The binder covers a patch of strands and an adjoining loop on a DUF306 domain-containing protein from Thiopseudomonas alkaliphila. It is a 69-residue minibinder that meets this surface with two helices and a strand. All structures and binding effects here are predicted, and none is measured.

Target: MFKKIMIIAGIGLIAGCASNTKDQQPLSLEQTYQVEWIGEQPLIDRSMLTIHFGNDQRANGLAGCNNWSSNFEVDGDKIRFNAPLTTRKMCAPALMEQEQKFLKALEDVRTWRFNQQQQLELWPSSGQPIKLWLQN

Starting binder: MIKMSKEDLDFLMDEILKDPELYKTAIKHKDTIIAYEGPGDIAYFEFEDTPENRKFREKLLEALKKRRQ

The predicted pose of the binder on its target:
């Protein structure tokens, strides 16, 4: 008379909550985005900072005072800008300071996402993002 | 110096970005190869007179020549 003690295997509840965020959208190429925030700082009133993403992995735009151009690469949620080429116009010191902060922030960008408001965020590895709206 | 339209400057910026050697030269010599926007539709490249900057200038002029019909 053999009675096997059945050890009931521990119930492995796989809590597979596959949640797809339906607000994710692709990065729009051949479109221009207008900067609202550089990290924790809003733009100086009436300054214009933009990023146009070209189909040929080239980006360009306004940096408030000067124009800028760069190569960029996108791979999934990763994005990187090379050191930008700029024009060299002199403007008010506050605009020049904002411009330098923006161009440095561009080089520090590592990832991109859209937030719940459908605003584009360009994130460094640490710190706060550049936040942009699609320009119509 | 090269004097051009702002459209031609945009074109040259794209040509520099496409060419790894032009791009490296532009970044390496950013203090002596300088682009400006002037009044109206006028833009410029300015160059300190060095052998490498002269070669770079020649490549920019050749790119502009290829652009015309």
């Amino acid at each position: 008379m053999f009675k096997k003690i059945m050890i009931i295997a521990g119930i492995g509840l796989i809590a597979g909550c596959a949640s797809n965020t339906k607000d994710q959208q692709p990065l729009s190429l051949e479109q221009t985005y207008q900067v609202e925030w550089i990290g924790e700082q809003p733009l100086i009133d009436r300054s214009m900072l933009t990023i146009h993403f070209g189909n040929d992995q080239r980006a360009n735009g306004l940096a408030g005072c000067n124009n800028w151009s760069s190569n960029f690469e996108v791979d999934g949620d990763k994005i990187r800008f090379n050191a930008p080429l700029t024009t060299r116009k002199m403007c008010a010191p506050a605009l020049m300071e904002q411009e330098q902060k923006f161009l440095k922030a561009l080089e520090d960008v590592r990832t991109w996402r859209f937030n719940q408001q459908q605003q584009l965020e360009l994130w460094p590895s640490s710190g706060q993002p550049i936040k942009l709206w699609l320009q119509n | 110096m090269i004097k051009m339209s702002k459209e031609d400057l945009d074109f040259l910026m794209d040509e520099i970005l496409k060419d790894p050697e032009l791009y490296k030269t532009a970044i390496k010599h950013k203090d002596t190869i300088i682009a400006y926007e002037g009044p109206g539709d006028i833009a410029y490249f300015e160059f300190e007179d060095t052998p490498e900057n002269r070669k770079f200038r020649e490549k920019l002029l050749e790119a502009l020549k290829k652009r015309r019909q």

Each mutant is compared with the parent, the best design so far, and is discarded unless it improves on it.

Q: What does I27V do in the binder's second helix?

A: It gives a poorer predicted binder. I27 rests against target A83 and L85. Valine, one carbon shorter, reaches only A83, which probably weakens the hydrophobic packing.

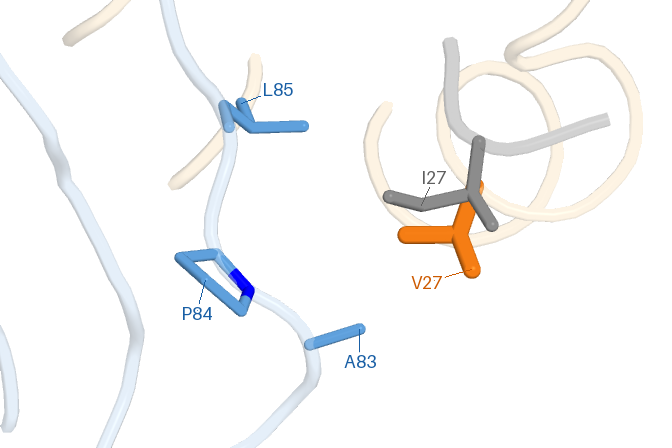
The I27V swap beside target A83, P84 and L85, with the old side chain gray, the new one orange and target residues blue. In every panel, a dashed line is a polar contact in that particular model; a bond that most other predictions lack is treated as absent in the text.

Q: How does L17I fare in the first helix?

A: The mutant is a far poorer predicted binder, with no reliable placement on the target. L17 lies against target R58, S69, S70, N71 and L85, with a backbone hydrogen bond to N71. Isoleucine is equally large but branches nearer the backbone, so shape seems to matter here.

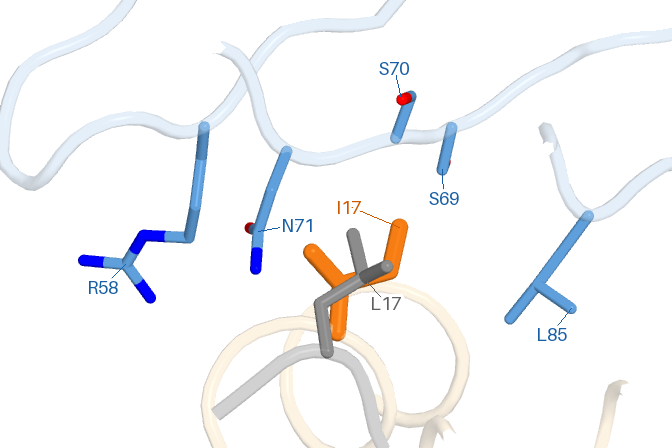
L17I among target R58, S69, S70, N71 and L85.

Q: What about I16R, L17I, A35G and Y36L together?

A: A far poorer predicted binder results. Binder I16 normally covers target L85, A35 forms a backbone hydrogen bond with target R88, and Y36 grazes R88. L17I alone already unsettles the complex, so the other swaps cannot be judged.

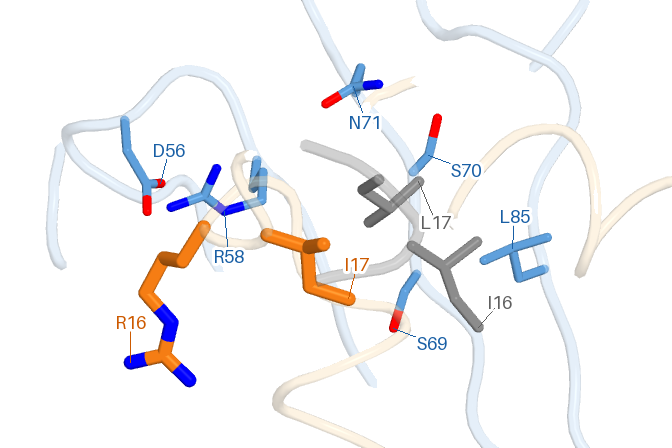
L17I and I16R on the parent's pose, near target R58, N71 and L85.

Q: What happens with K18R in the first helix and E37D in the binder's second strand?

A: This is a better predicted binder and becomes the parent. R18 remains near the like-charged target R58 but no longer presses against it as K18 did. D37 gives up E37's hydrogen bond to target N67 and only brushes N67 and T87. These contacts do not explain the gain, and neither swap can be credited alone.

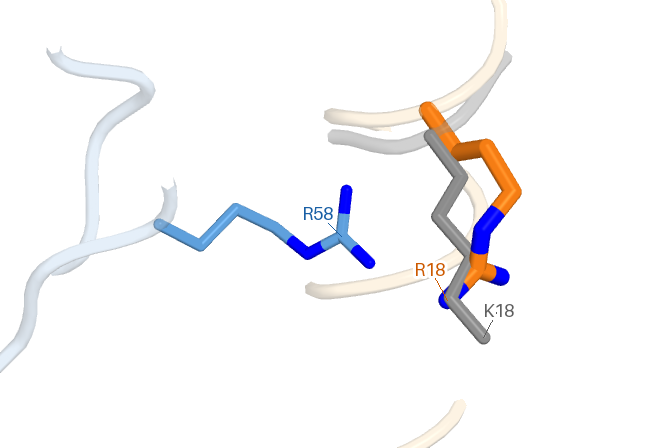
K18R beside target R58.

Q: How do D14N and A35R fare?

A: They make a much poorer predicted binder, whose position is uncertain. Neutral asparagine cannot keep binder D14's salt bridge with target R58, while arginine adds bulk and positive charge where the binder's strand meets target R88. Either could be responsible.

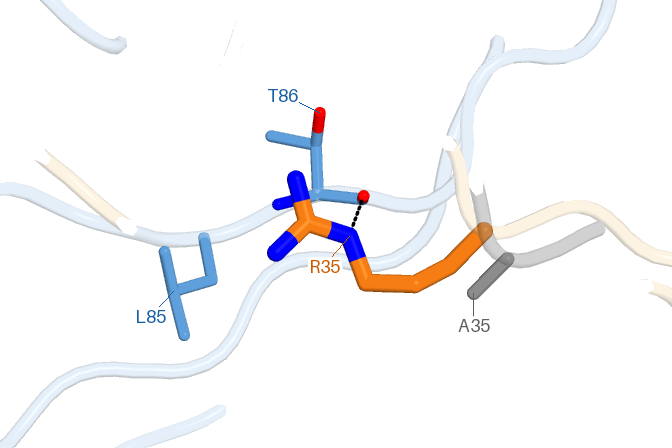
A35R near target L85 and T86.

Q: What does D14E do?

A: It too yields a far poorer predicted binder, with no dependable pose. Glutamate keeps the charge that pairs with target R58, so its extra length is the likely problem.

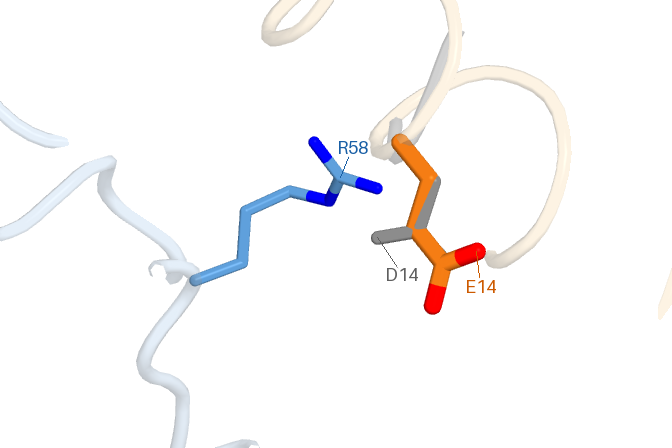
D14E on the parent's pose, beside target R58.

Q: What comes of L9A, I16E, I34V and Y36R?

A: The predicted binder is far poorer and does not dock convincingly. In the parent, I16 sits on target L85 and I34 on R88, while L9 skims T87 and Y36 skims T87 and R88. Putting a charge against the oily L85 may be costly, but no swap is isolated.

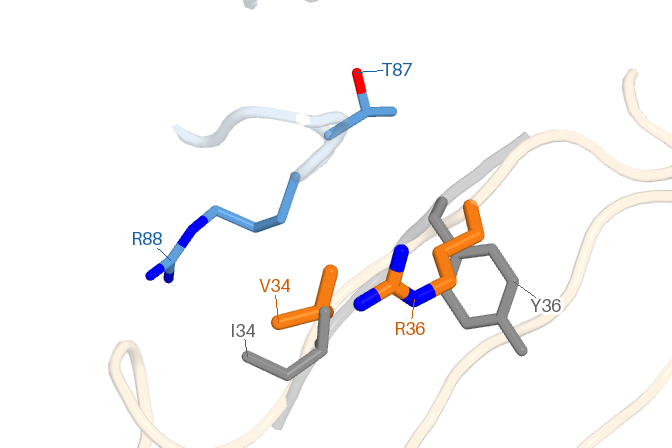
I34V and Y36R on the parent's pose, near target T87 and R88.

Q: How about L17F with Y23F?

A: The pair gives a much poorer predicted binder, with no settled placement. A ring may not fit L17's seat. Binder Y23, in the second helix, lies on target L85 and hydrogen-bonds to the backbone of A83, using a hydroxyl that phenylalanine lacks.

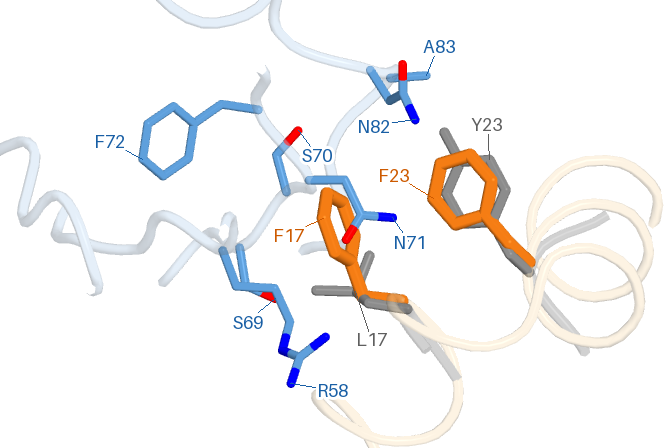
L17F and Y23F on the parent's pose, near target S69, N71 and A83.

Q: What do L9F and M13S do to the first helix?

A: They leave a far poorer predicted binder, its pose unresolved. Binder M13 leans on target L85, and small, polar serine probably leaves that leucine less covered. The bulkier F9, near target T87, may contribute too.

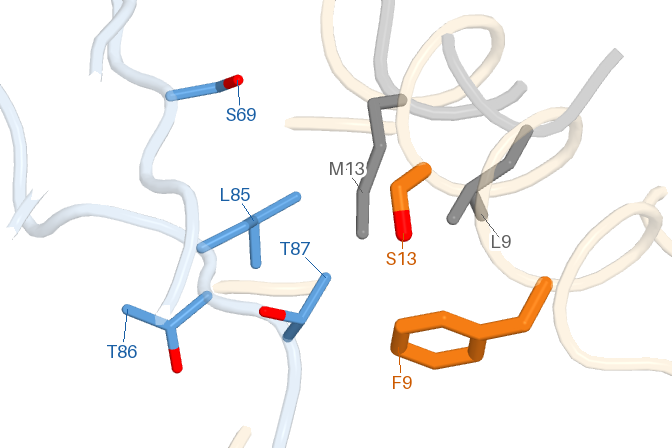
M13S and L9F near target S69, L85, T86 and T87.

Q: What follows from L9N, Y23F, K30R and D37N?

A: The mutant is a far poorer predicted binder and cannot be placed reliably. The swaps remove Y23's hydroxyl and D37's charge, make position 9 polar, and alter the loop residue K30, which has a backbone hydrogen bond to target R88. Their effects cannot be separated.

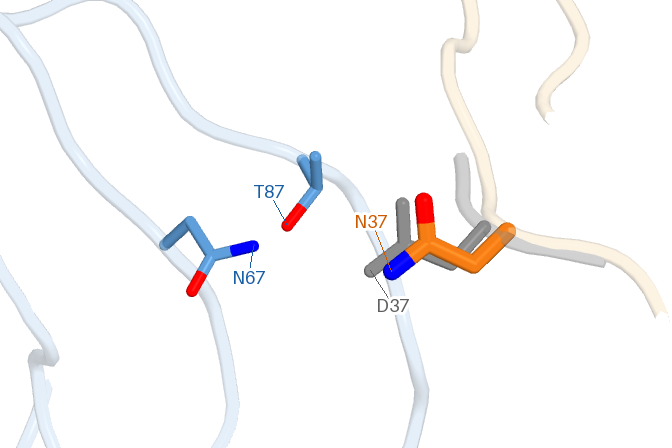
D37N on the parent's pose, near target N67 and T87.

Q: What does D37S do alone?

A: It produces a much poorer predicted binder, lacking a trustworthy pose. D37's light touch on target N67 and T87 hardly explains so large a drop. Its negative charge or its reach may matter.

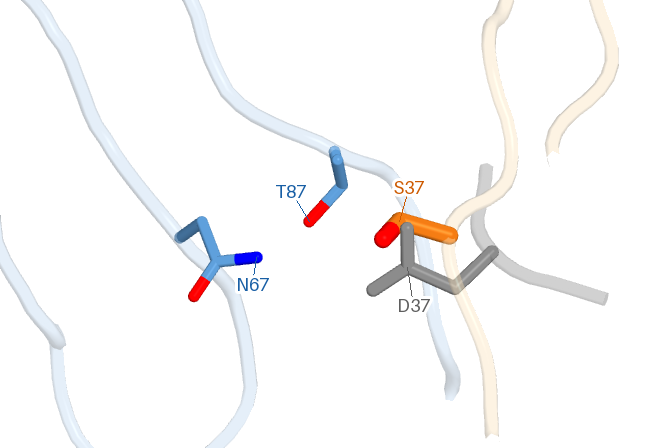
D37S on the parent's pose, near target N67 and T87.

Q: How does D14Y fare?

A: The result is a far poorer predicted binder, with no clear docking. Tyrosine cannot form the salt bridge with target R58 and, like glutamate, is larger than aspartate, which suggests that room is limited.

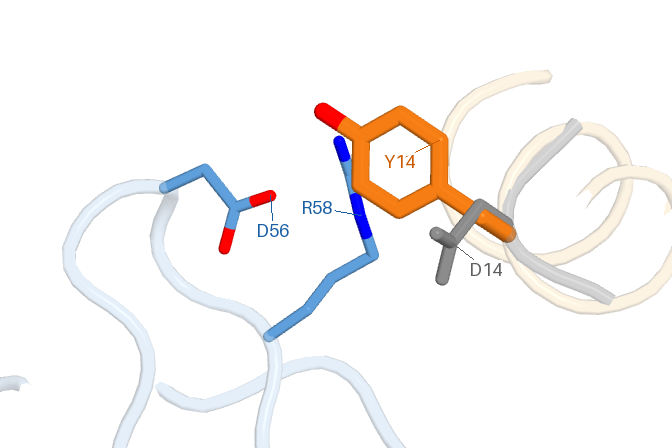
D14Y on the parent's pose, near target D56 and R58.

Q: What about M13I with R18F?

A: Together they make a far poorer predicted binder, whose placement is doubtful. F18 removes a like charge near target R58, but any benefit is hidden. The ring may fit badly, or branched I13 may cover target L85 less well than methionine.

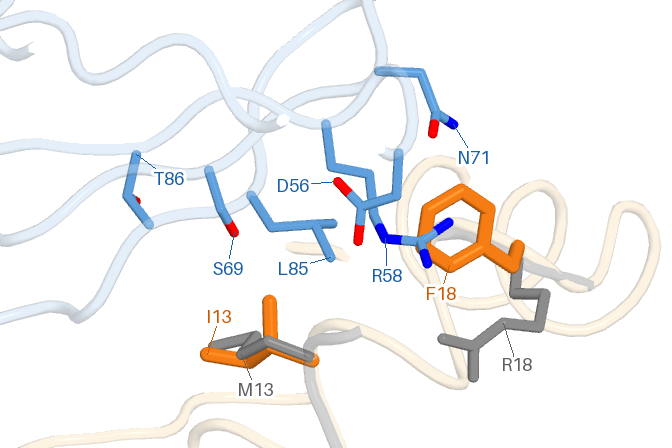
M13I and R18F on the parent's pose, near target R58 and L85.

Q: What happens with Y23R, A26Y, A35P and D37E?

A: This mutant is a much poorer predicted binder, and no firm pose emerges. Arginine replaces the ring lying on target L85, and tyrosine adds bulk where A26 only grazes that leucine. These helix swaps are plausible causes, though the two strand swaps are not tested separately.

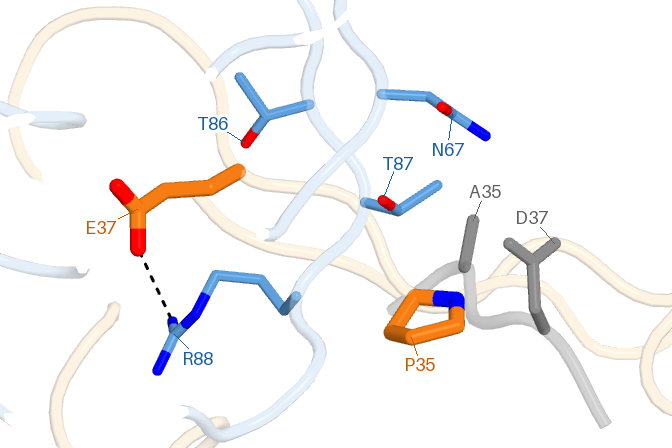
A35P and D37E near target N67, T86, T87 and R88.

Q: What does I34Q do in the second strand?

A: It gives a far poorer predicted binder, with no secure position. I34 lies against target R88, whose side chain has a long hydrocarbon stem. Polar glutamine probably suits that contact less well.

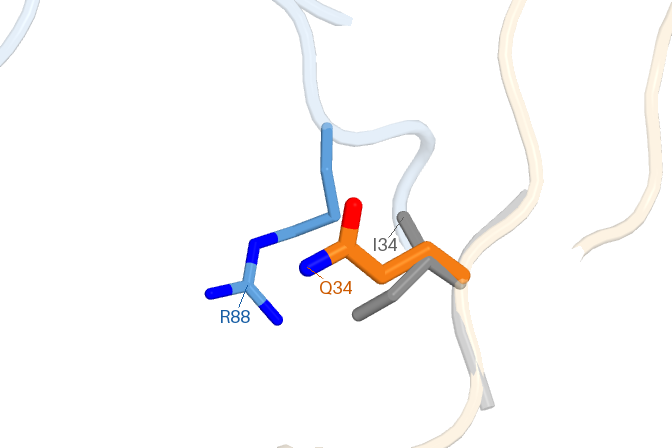
I34Q on the parent's pose, beside target R88.

Q: And A35R on its own?

A: A far poorer predicted binder, without a credible pose. A35 bonds to target R88 backbone to backbone, and a long, positive side chain may crowd that pairing or repel R88. This swap could by itself account for the earlier result with D14N.

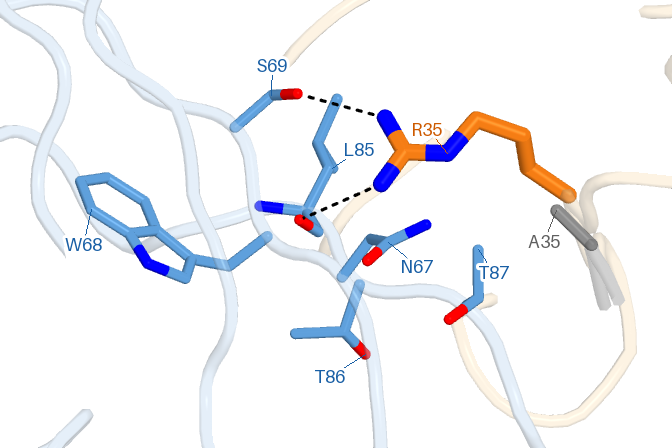
A35R near target N67, S69, L85, T86 and T87.

Q: How do L17Q and A35L fare?

A: The predicted binder is much poorer, and its placement is unclear. Glutamine brings a polar group into L17's seat by target L85, and leucine enlarges position 35 at the R88 pairing. Either may disrupt the fit.

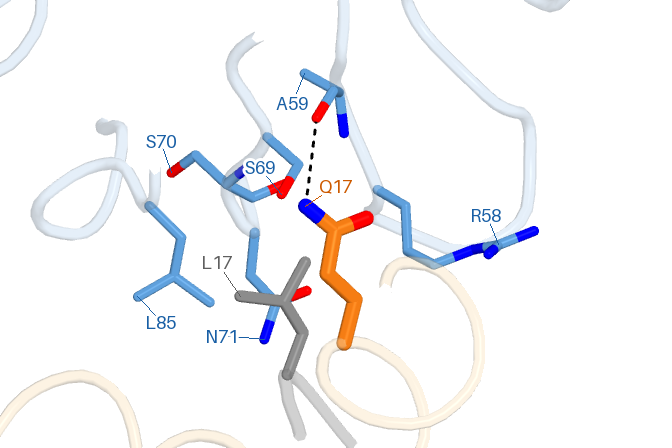
L17Q among target R58, S69, S70, N71 and L85.

Q: What does M13F do?

A: It makes a better predicted binder, which becomes the parent. Methionine rests on target L85, whereas phenylalanine also reaches S69 and T86. The broad ring apparently fills space left open between the target's strand and loop.

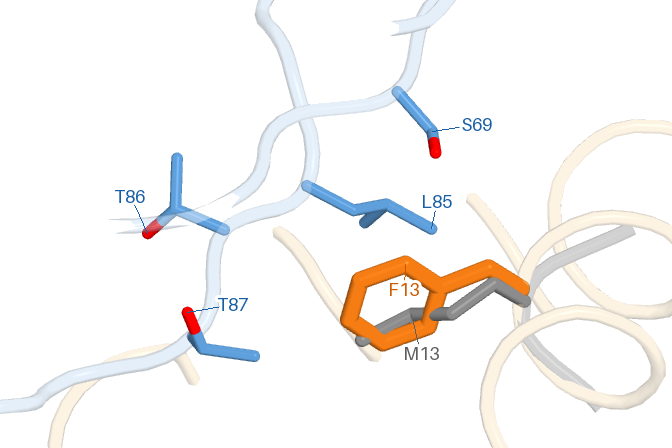
M13F beside target S69, L85, T86 and T87.

Q: What comes of D14S, I34V, A35P and D37E?

A: The mutant is a better predicted binder, and all four swaps are kept. S14 still touches target R58 but loses the salt bridge, which binder D10 now supplies. V34 stays against target R88, and P35 preserves the backbone bond to it, as proline can still accept a hydrogen bond through its carbonyl. E37 bonds to target N67 and lies on T87, as D37 does in this parent. No swap earns sole credit, but three of them also appear in poorer mutants, so context matters.

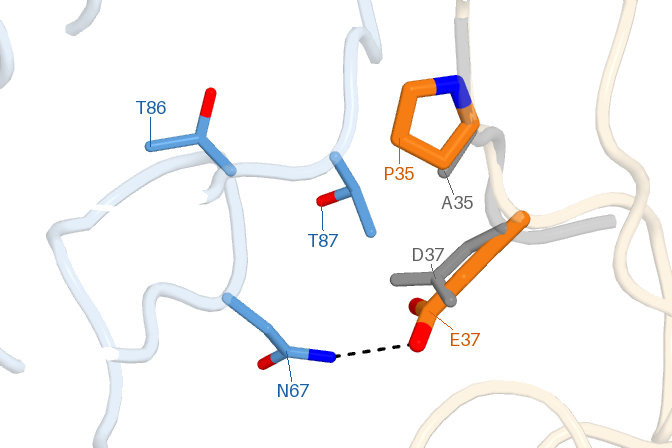
A35P and D37E near target N67, T86 and T87.

That mutant is the best overall, a far better predicted binder than the start, with a confidently modelled interface. It carries M13F, D14S, K18R, I34V and A35P, with position 37 back to glutamate.

Final binder: MIKMSKEDLDFLFSEILRDPELYKTAIKHKDTIVPYEGPGDIAYFEFEDTPENRKFREKLLEALKKRRQ

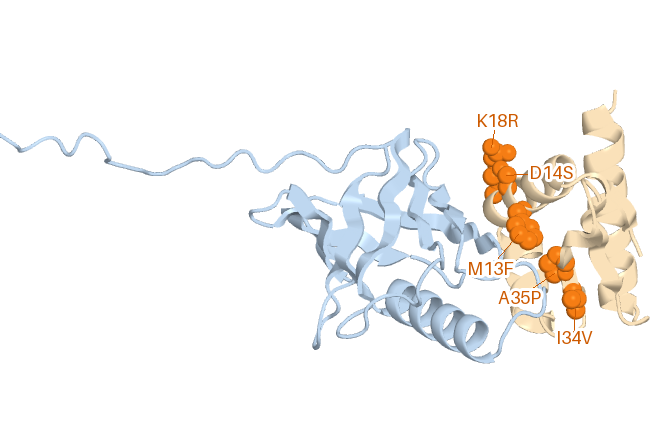
The final complex, with the target pale blue, the binder pale orange and side chains that differ from the start as orange spheres.

The predictions favor hydrophobic cover around target L85 and its neighbors: phenylalanine at binder position 13, leucine at 17, isoleucine at 16 and 27, and tyrosine at 23, whose hydroxyl bonds to target A83. The evidence for 16 and 23 comes only from contacts and combined swaps.

They also favor acidic partners for the target's arginines, in the final design D10 for R58 and D31 for R88, with a small residue at binder position 14. Along the binder's strand, they favor a branched hydrophobic residue at 34 against target R88, compact alanine or proline at 35 for the backbone pairing, and an acidic residue at 37 near target N67 and T87.

The swaps they most clearly disfavor are isoleucine at 17, larger side chains at 14, glutamine at 34, arginine at 35 and serine at 37, with a smaller cost for valine at 27.